Interviewer: What surface of the target does this binder cover?

Designer: A mostly helical, arginine-rich face of a DUF6431 domain-containing protein from a Peptococcaceae bacterium, along with neighboring loops. Every structure and outcome here is computed, and none has been confirmed by experiment.

Interviewer: The target sequence is: MIILREHVTVEKYIESFAAGCPESLKPTVCPSCGYEGKLHRHGRYLRKLFMVGGEFEIPIYRFKCPCCKKAVGLLPSFVCEGSQVGLSIHEEVLRKRSEGESLVKIENTLIVAGGPYSERTLWRWTRMWDIKLRIAAAGLWKYILTSMPHLTLLVGKLLPRDEWGHLFSAFKQLREKAGLLEHLSVAAAGGV

The starting minibinder, 64 residues long, is: MSKSEIAAVKALLEDIVGREFSEEEAEKVGKVLMNAESKEELRERLKEVGLSDEEIEKIAREYQ

Folding the sequences together gives this model.
Amino acid sequence: MIILREHVTVEKYIESFAAGCPESLKPTVCPSCGYEGKLHRHGRYLRKLFMVGGEFEIPIYRFKCPCCKKAVGLLPSFVCEGSQVGLSIHEEVLRKRSEGESLVKIENTLIVAGGPYSERTLWRWTRMWDIKLRIAAAGLWKYILTSMPHLTLLVGKLLPRDEWGHLFSAFKQLREKAGLLEHLSVAAAGGV
Amino acid sequence: MSKSEIAAVKALLEDIVGREFSEEEAEKVGKVLMNAESKEELRERLKEVGLSDEEIEKIAREYQ
């Protein structure tokens, strides 16, 4: 999979991609073999997507490498790979946890599309994201400090929920349109 | 588990528990964190890895 590096709202994505993937946004590098050039259009499918803002149906465009012949999907940055649950819902769970809410309380009080989400599901997400955070944290903090070089980093060992809280607070100050997990998703896709 | 995932879990556990973990310990605990299907299973399998009750409780508290 390739993650669209341009951050767009789900509404703007649906508008802009309704008739096809815009030419300017087509993948130019094959993630499997490293071929540099335009990948060939290879169909699309519709995916149901649950977000904090509601339920959506979005097109996912696929491309084929002319060199290695492998197909690859292009995902918007607000999508979680392999899931109908968008990153905004995951982010809301992590934010509530960072504010001290238990997973049982979140299960009982979170009203969002595709729910309710069981305590077991929320538990699985928090473990997954805590590990992903440890992989991506240095890159996220570097991005934040490039934008706000005067921000004082907290040094030392932090519990995961405290680090999430500091990251959410920093992102709020950035006034970024895209959420923290969308930035993490794009940063992780750029690795190797 | 990849080497980068082991290093991430090692760092995560050191922050939660407050002591150094070897890469071998981190891999064992990381597999439990990824694969346990209940909070009860998490506690039981962490005990089997050799963590103390205090260490297990620090980990479990993060995911309550």
């Amino acid at each position: 999979m390739i993650i669209l590096r341009e951050h767009v709202t789900v509404e703007k994505y649906i508008e802009s991609f309704a008739a096809g993937c815009p030419e300017s946004l087509k993948p130019t590098v094959c993630p499997s073999c490293g071929y540099e050039g335009k990948l060939h259009r290879h169909g699309r499918y519709l995916r149901k997507l649950f977000m904090v803002g509601g339920e959506f149906e979005i097109p996912i465009y696929r491309f084929k490498c002319p060199c290695c012949k492998k197909a690859v999907g292009l995902l918007p940055s607000f999508v979680c790979e392999g899931s109908q649950v968008g990153l905004s819902i995951h982010e809301e769970v992590l934010r509530k946890r960072s504010e001290g809410e238990s997973l049982v309380k979140i299960e009982n009080t979170l009203i969002v599309a595709g729910g309710p989400y069981s305590e077991r599901t929320l538990w699985r997400w928090t473990r997954m994201w805590d590990i992903k955070l440890r992989i991506a944290a240095a890159g996220l903090w570097k991005y934040i400090l490039t934008s706000m070089p005067h921000l004082t980093l907290l040094v030392g060992k932090l519990l995961p929920r405290d680090e999430w809280g500091h990251l959410f607070s920093a992102f709020k100050q950035l006034r970024e349109k895209a959420g923290l997990l969308e930035h993490l998703s794009v940063a992780a896709a750029g690795g190797v | 588990m990849s080497k980068s995932e082991i290093a991430a879990v090692k760092a995560l556990l050191e922050d939660i528990v407050g002591r150094e973990f070897s890469e071998e310990e981190a891999e064992k605990v990381g597999k439990v964190l990824m694969n346990a299907e209940s909070k009860e299973e998490l506690r039981e399998r962490l005990k089997e890895v050799g963590l103390s009750d205090e260490e297990i409780e620090k980990i479990a508290r993060e995911y309550q």

What does p.Leu12Met do in the binder's first helix?

Designer: It ranks far worse than the starting design, our incumbent. Leu12 rests against the target's Asp130 and Pro160, and with methionine the binder cannot be placed reliably. The site may need leucine's branched shape.

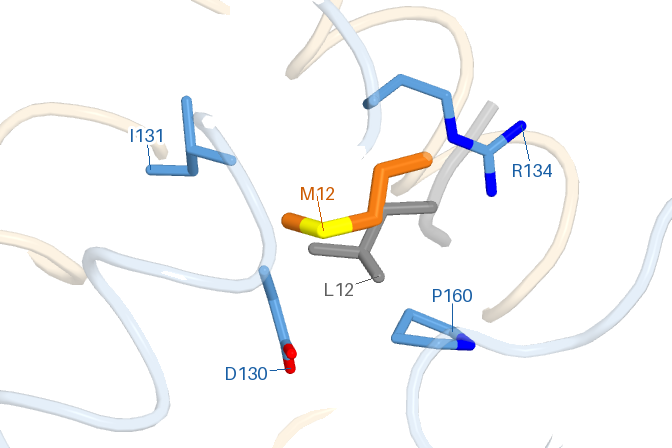
Close-up of p.Leu12Met, with the old side chain gray, the new one orange, and target Asp130, Ile131, Arg134 and Pro160 blue. These views use one predicted model apiece and draw its polar contacts as dashes; some don't hold up in repeat predictions, and the text doesn't count them.

Interviewer: And p.Ser38Asp, in a binder loop?

Designer: Predicted binding is essentially unchanged, so serine stays. Either residue only grazes target Trp123.

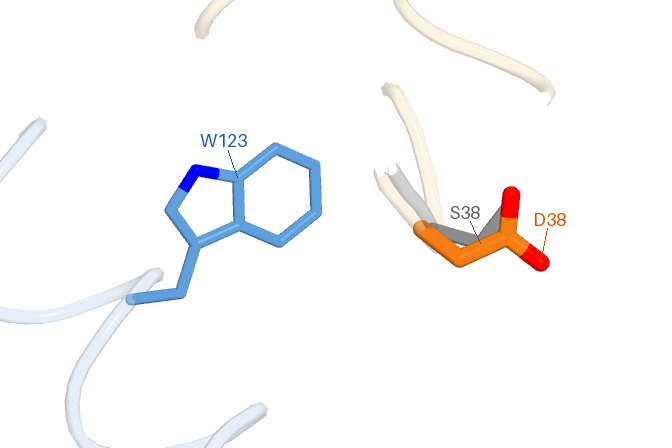
Mutation p.Ser38Asp beside target Trp123.

Interviewer: What about p.Ala36Pro in that loop, with p.Glu62Lys and p.Tyr63Phe in helix four?

Designer: That mutant ranks far worse, with no dependable docking. In the incumbent, Ala36's backbone hydrogen-bonds to target Arg127, Glu62 forms salt bridges with target Arg97 and Arg161, and Tyr63 hydrogen-bonds to target Asp130. Proline constrains the backbone, lysine reverses the charge and phenylalanine lacks the hydroxyl, but their effects cannot be separated.

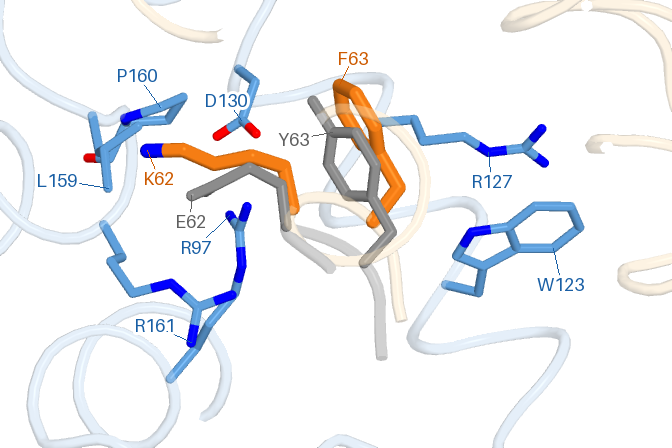
Mutations p.Tyr63Phe and p.Glu62Lys overlaid on the earlier pose, near target Arg97, Trp123, Asp130 and Arg161.

Interviewer: How does p.Ala8Gln fare?

Designer: Predicted affinity decreases sharply. Ala8, in helix one, nestles against the target's Arg134 and Ile135. The mutant has no trustworthy bound arrangement, perhaps because glutamine needs more room.

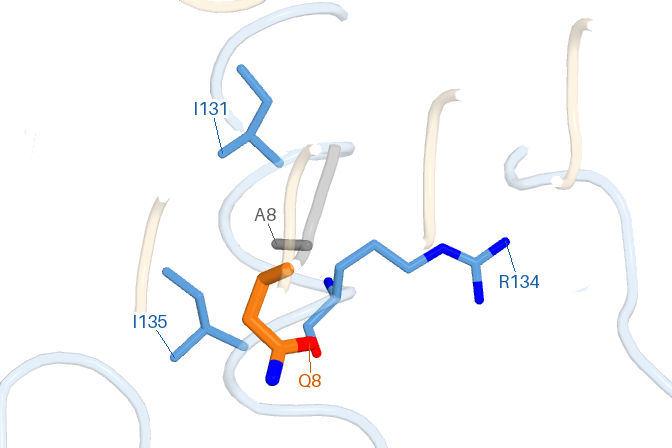
Mutation p.Ala8Gln with target Ile131, Arg134 and Ile135.

Interviewer: And p.Leu42Ile, in helix three?

Designer: Predicted binding is greatly reduced. Leu42 lies against target Trp123, while isoleucine leaves the binder's placement uncertain. The two are the same size, so branching nearer the backbone may spoil the fit or the helix.

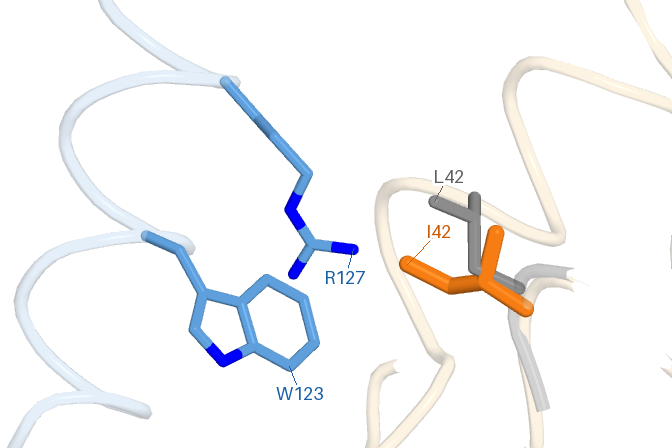
Mutation p.Leu42Ile with target Trp123 and Arg127.

Interviewer: What happens with p.Leu33Lys, in helix two?

Designer: It ranks far worse. Leu33 hydrogen-bonds to target Arg127 through its backbone. Lysine could do that too, yet no convincing complex emerges. A positive charge may be unwelcome beside that arginine.

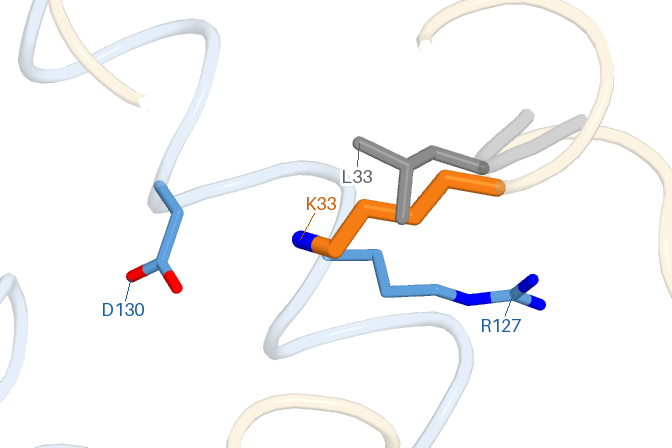
Mutation p.Leu33Lys overlaid on the earlier pose, with target Arg127 and Asp130.

Interviewer: And p.Lys39Arg, in helix three?

Designer: It is predicted to boost binding greatly, and becomes the incumbent. Like lysine, arginine forms a salt bridge with target Glu119 and leans on target Trp123. Its broad, flat charged group may suit that pairing better.

Elsewhere, binder Glu37 gains packing against target Arg120, while binder Ile16 loses its contact with target Pro160. Target Arg97 also loses its salt bridge to Glu62 and its packing with Tyr63. These changes don't explain so large a gain.

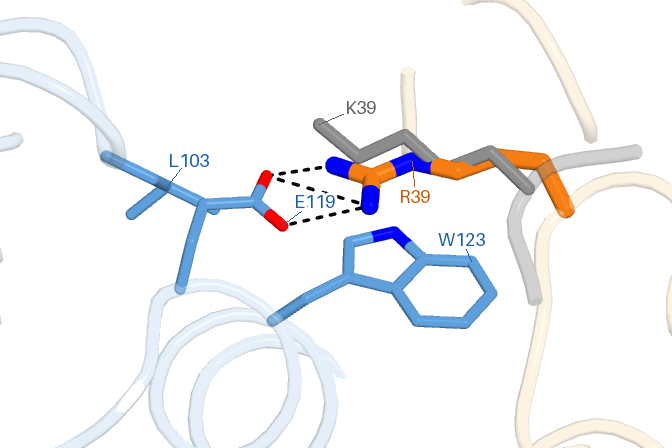
Mutation p.Lys39Arg with target Leu103, Glu119 and Trp123.

Interviewer: What does p.Ser38Asp do on this background?

Designer: It ranks worse and is dropped. Aspartate brushes target Arg120 as well as Trp123, and binder Glu37 loses its packing against Arg120. That contact arrives with Arg39, which may be why a previously neutral mutation now has a cost.

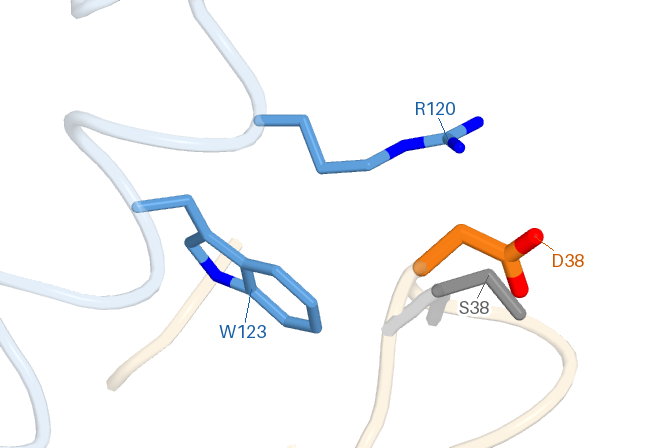
Mutation p.Ser38Asp with target Arg120 and Trp123.

Interviewer: How about p.Asp15Ala, in helix one?

Designer: Predicted affinity increases, and alanine is carried forward. Aspartate's salt bridge to target Arg134 disappears, and its packing against target Lys157 gives way to light contact with that loop. However, binder Leu12 now meets Arg134, and Ile16 regains target Pro160. Better packing along the helix plausibly outweighs the lost charge pair.

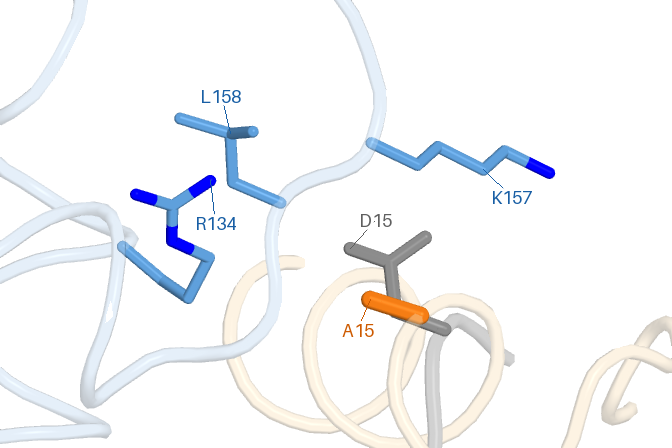
Mutation p.Asp15Ala with target Arg134, Lys157 and Leu158.

Interviewer: And p.Ala11Ser, p.Val29Ala and p.Gln64Asp together?

Designer: Predicted binding is improved, so all three join the incumbent. In helix one, Ser11 hydrogen-bonds to target Arg134, which alanine hardly reaches. At the binder's end, Asp64 turns a glancing contact with target Leu103 into a hydrogen bond between backbones. Position 29, in helix two, has no consistent target contact either way.

Binder Leu33 gains packing with target Arg127, and Tyr63 with target Arg97 and Thr126. Leu12 loses Arg134, and Tyr63 loses a backbone hydrogen bond to target Trp123. No single mutation can take the credit.

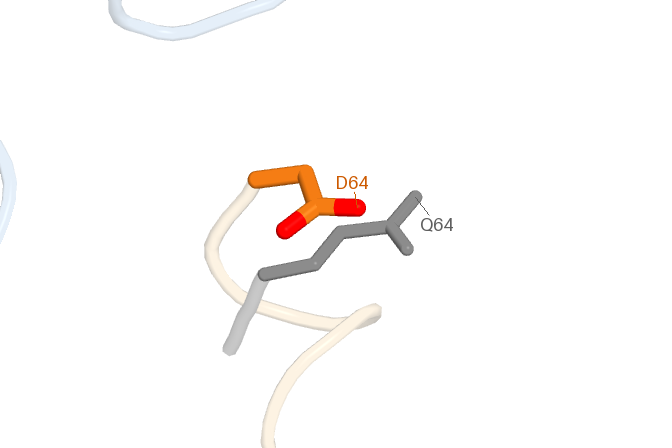
Mutation p.Gln64Asp, with no target residue near enough to be drawn.

Interviewer: What about p.Arg39Pro, p.Glu62Asp and p.Tyr63Pro?

Designer: The combination ranks far worse. The binder shifts, and Pro39 keeps target Trp123 but loses Glu119. Asp62 leaves the target's arginines for Leu103, and Pro63 merely skims Arg97, giving up tyrosine's broad contact. New contacts, including a salt bridge from binder Glu40 to target Arg120, don't compensate. Prolines may disrupt helices three and four, though the blame cannot be assigned.

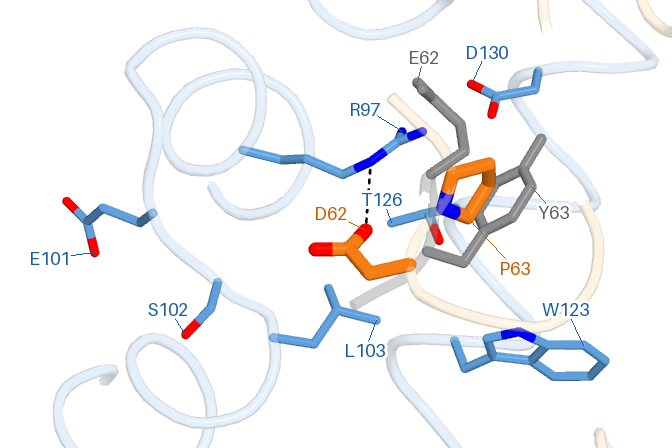
Mutations p.Tyr63Pro and p.Glu62Asp near target Arg97, Leu103, Trp123 and Asp130.

Interviewer: And p.Glu62Ala alone?

Designer: It ranks about the same, and glutamate stays. Alanine keeps the backbone hydrogen bond to target Arg97 but gives up the salt bridges and the contacts with Pro160 and Arg161. It also removes a negative charge near target Asp130, which may offset those losses.

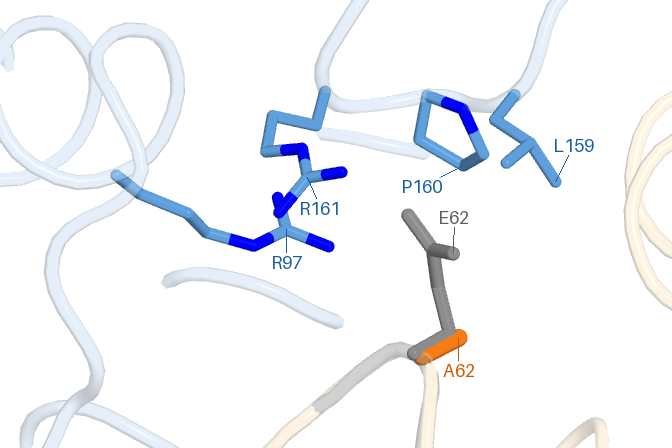
Mutation p.Glu62Ala with target Arg97, Leu159, Pro160 and Arg161.

Interviewer: What does p.Arg39Gln do?

Designer: It is predicted to diminish binding severely. Neutral glutamine loses the salt bridge to target Glu119 and scarcely reaches Trp123. Nearby, binder Glu37 trades its backbone hydrogen bond to target Arg120 for packing and a salt bridge. Position 39 seems to need both reach and positive charge.

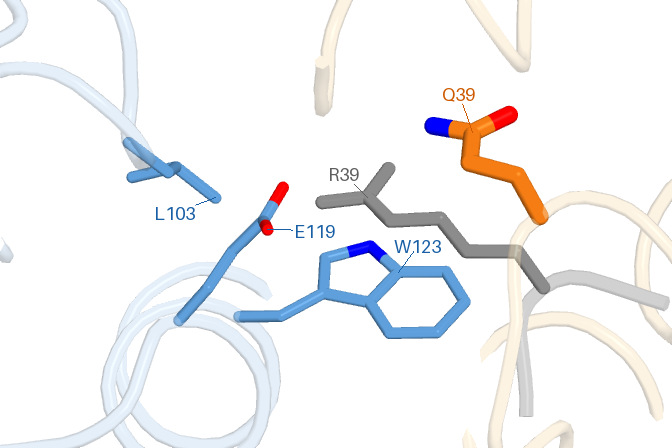
Mutation p.Arg39Gln with target Leu103, Glu119 and Trp123.

Interviewer: How do p.Leu33Asn, p.Met34Lys and p.Glu62Gln fare together?

Designer: Predicted affinity decreases steeply, and the binder has no reliable placement. The incumbent's Leu33 and Met34 sit against target Arg127 and Ile131, respectively, so polar replacements may undermine helix two's packing. Glutamine also removes position 62's charge. Alanine's tolerance there points toward helix two, without isolating a cause.

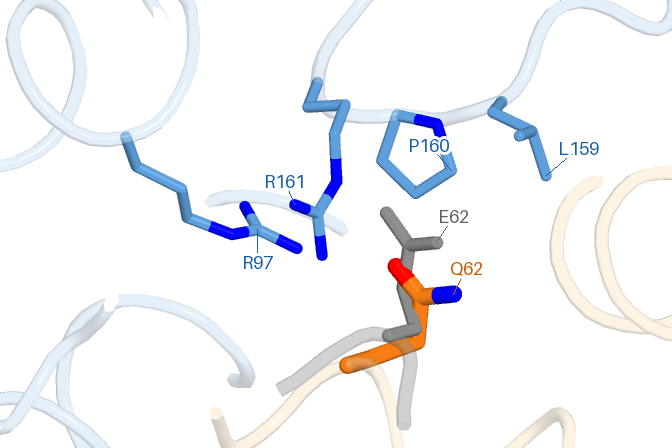
Mutation p.Glu62Gln overlaid on the earlier pose, with target Arg97, Leu159, Pro160 and Arg161.

Interviewer: And p.Ser11Trp?

Designer: Predicted binding is about unchanged, so serine remains. Tryptophan replaces the hydrogen bond to target Arg134 with packing against Arg134 and Lys157, apparently an even trade.

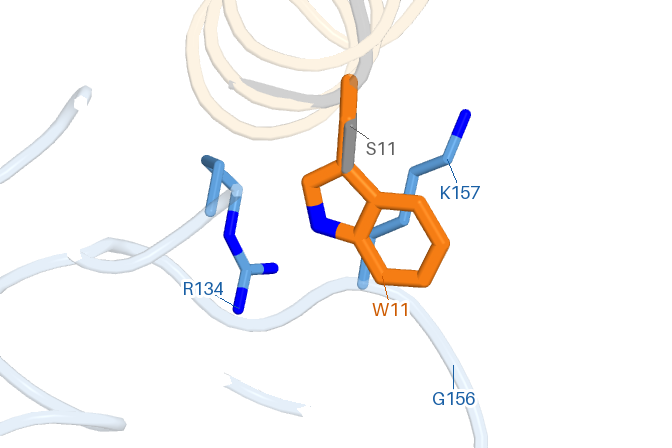
Mutation p.Ser11Trp with target Arg134, Gly156 and Lys157.

Interviewer: What about p.Val32Ala, in helix two?

Designer: It ranks roughly level with the incumbent and is not kept. Both residues make only faint contact with target Arg127. Binder Glu62 no longer sits close to target Asp130, to no evident benefit.

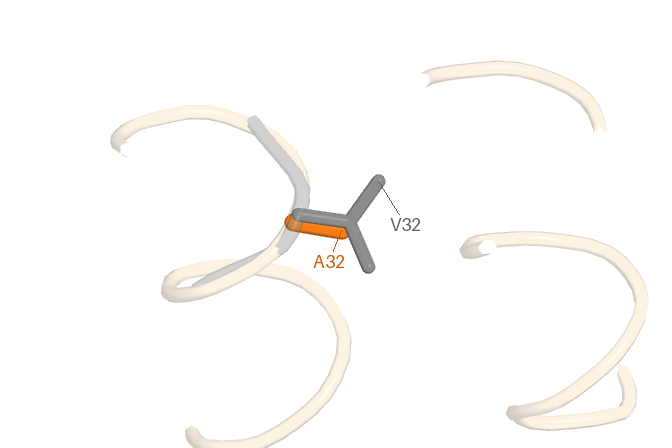
Mutation p.Val32Ala, with no target residue close enough to show.

Interviewer: Which design is best overall?

Designer: The one carrying p.Ala11Ser, p.Asp15Ala, p.Val29Ala, p.Lys39Arg and p.Gln64Asp. It ranks far better than the start, and its interface is predicted with confidence.

Its sequence is: MSKSEIAAVKSLLEAIVGREFSEEEAEKAGKVLMNAESREELRERLKEVGLSDEEIEKIAREYD

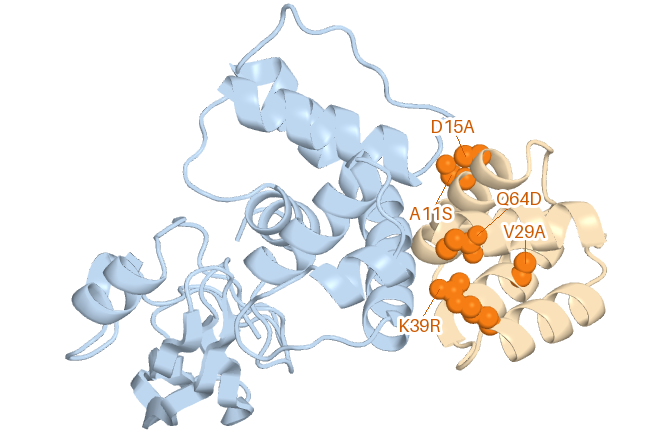
The whole final complex, with the target pale blue, the binder pale orange and side chains that differ from the start as orange spheres.

Interviewer: So what does this target want from a binder?

Designer: The predictions favor arginine at binder position 39, against target Glu119 and Trp123, along with small alanines at 8 and 15 and leucines at 12, 33 and 42. Met34 and the broadly engaged Tyr63 look worth keeping, though they are only changed in combinations. Position 11 accepts serine or tryptophan, and 32 and 62 tolerate alanine, so a salt bridge is not automatically valuable.

They disfavor glutamine at 8 or 39, lysine at 33, aspartate at 38 alongside Arg39, and probably proline in the contacting helices. At 12 and 42, even the conservative replacements tried rank far worse than leucine.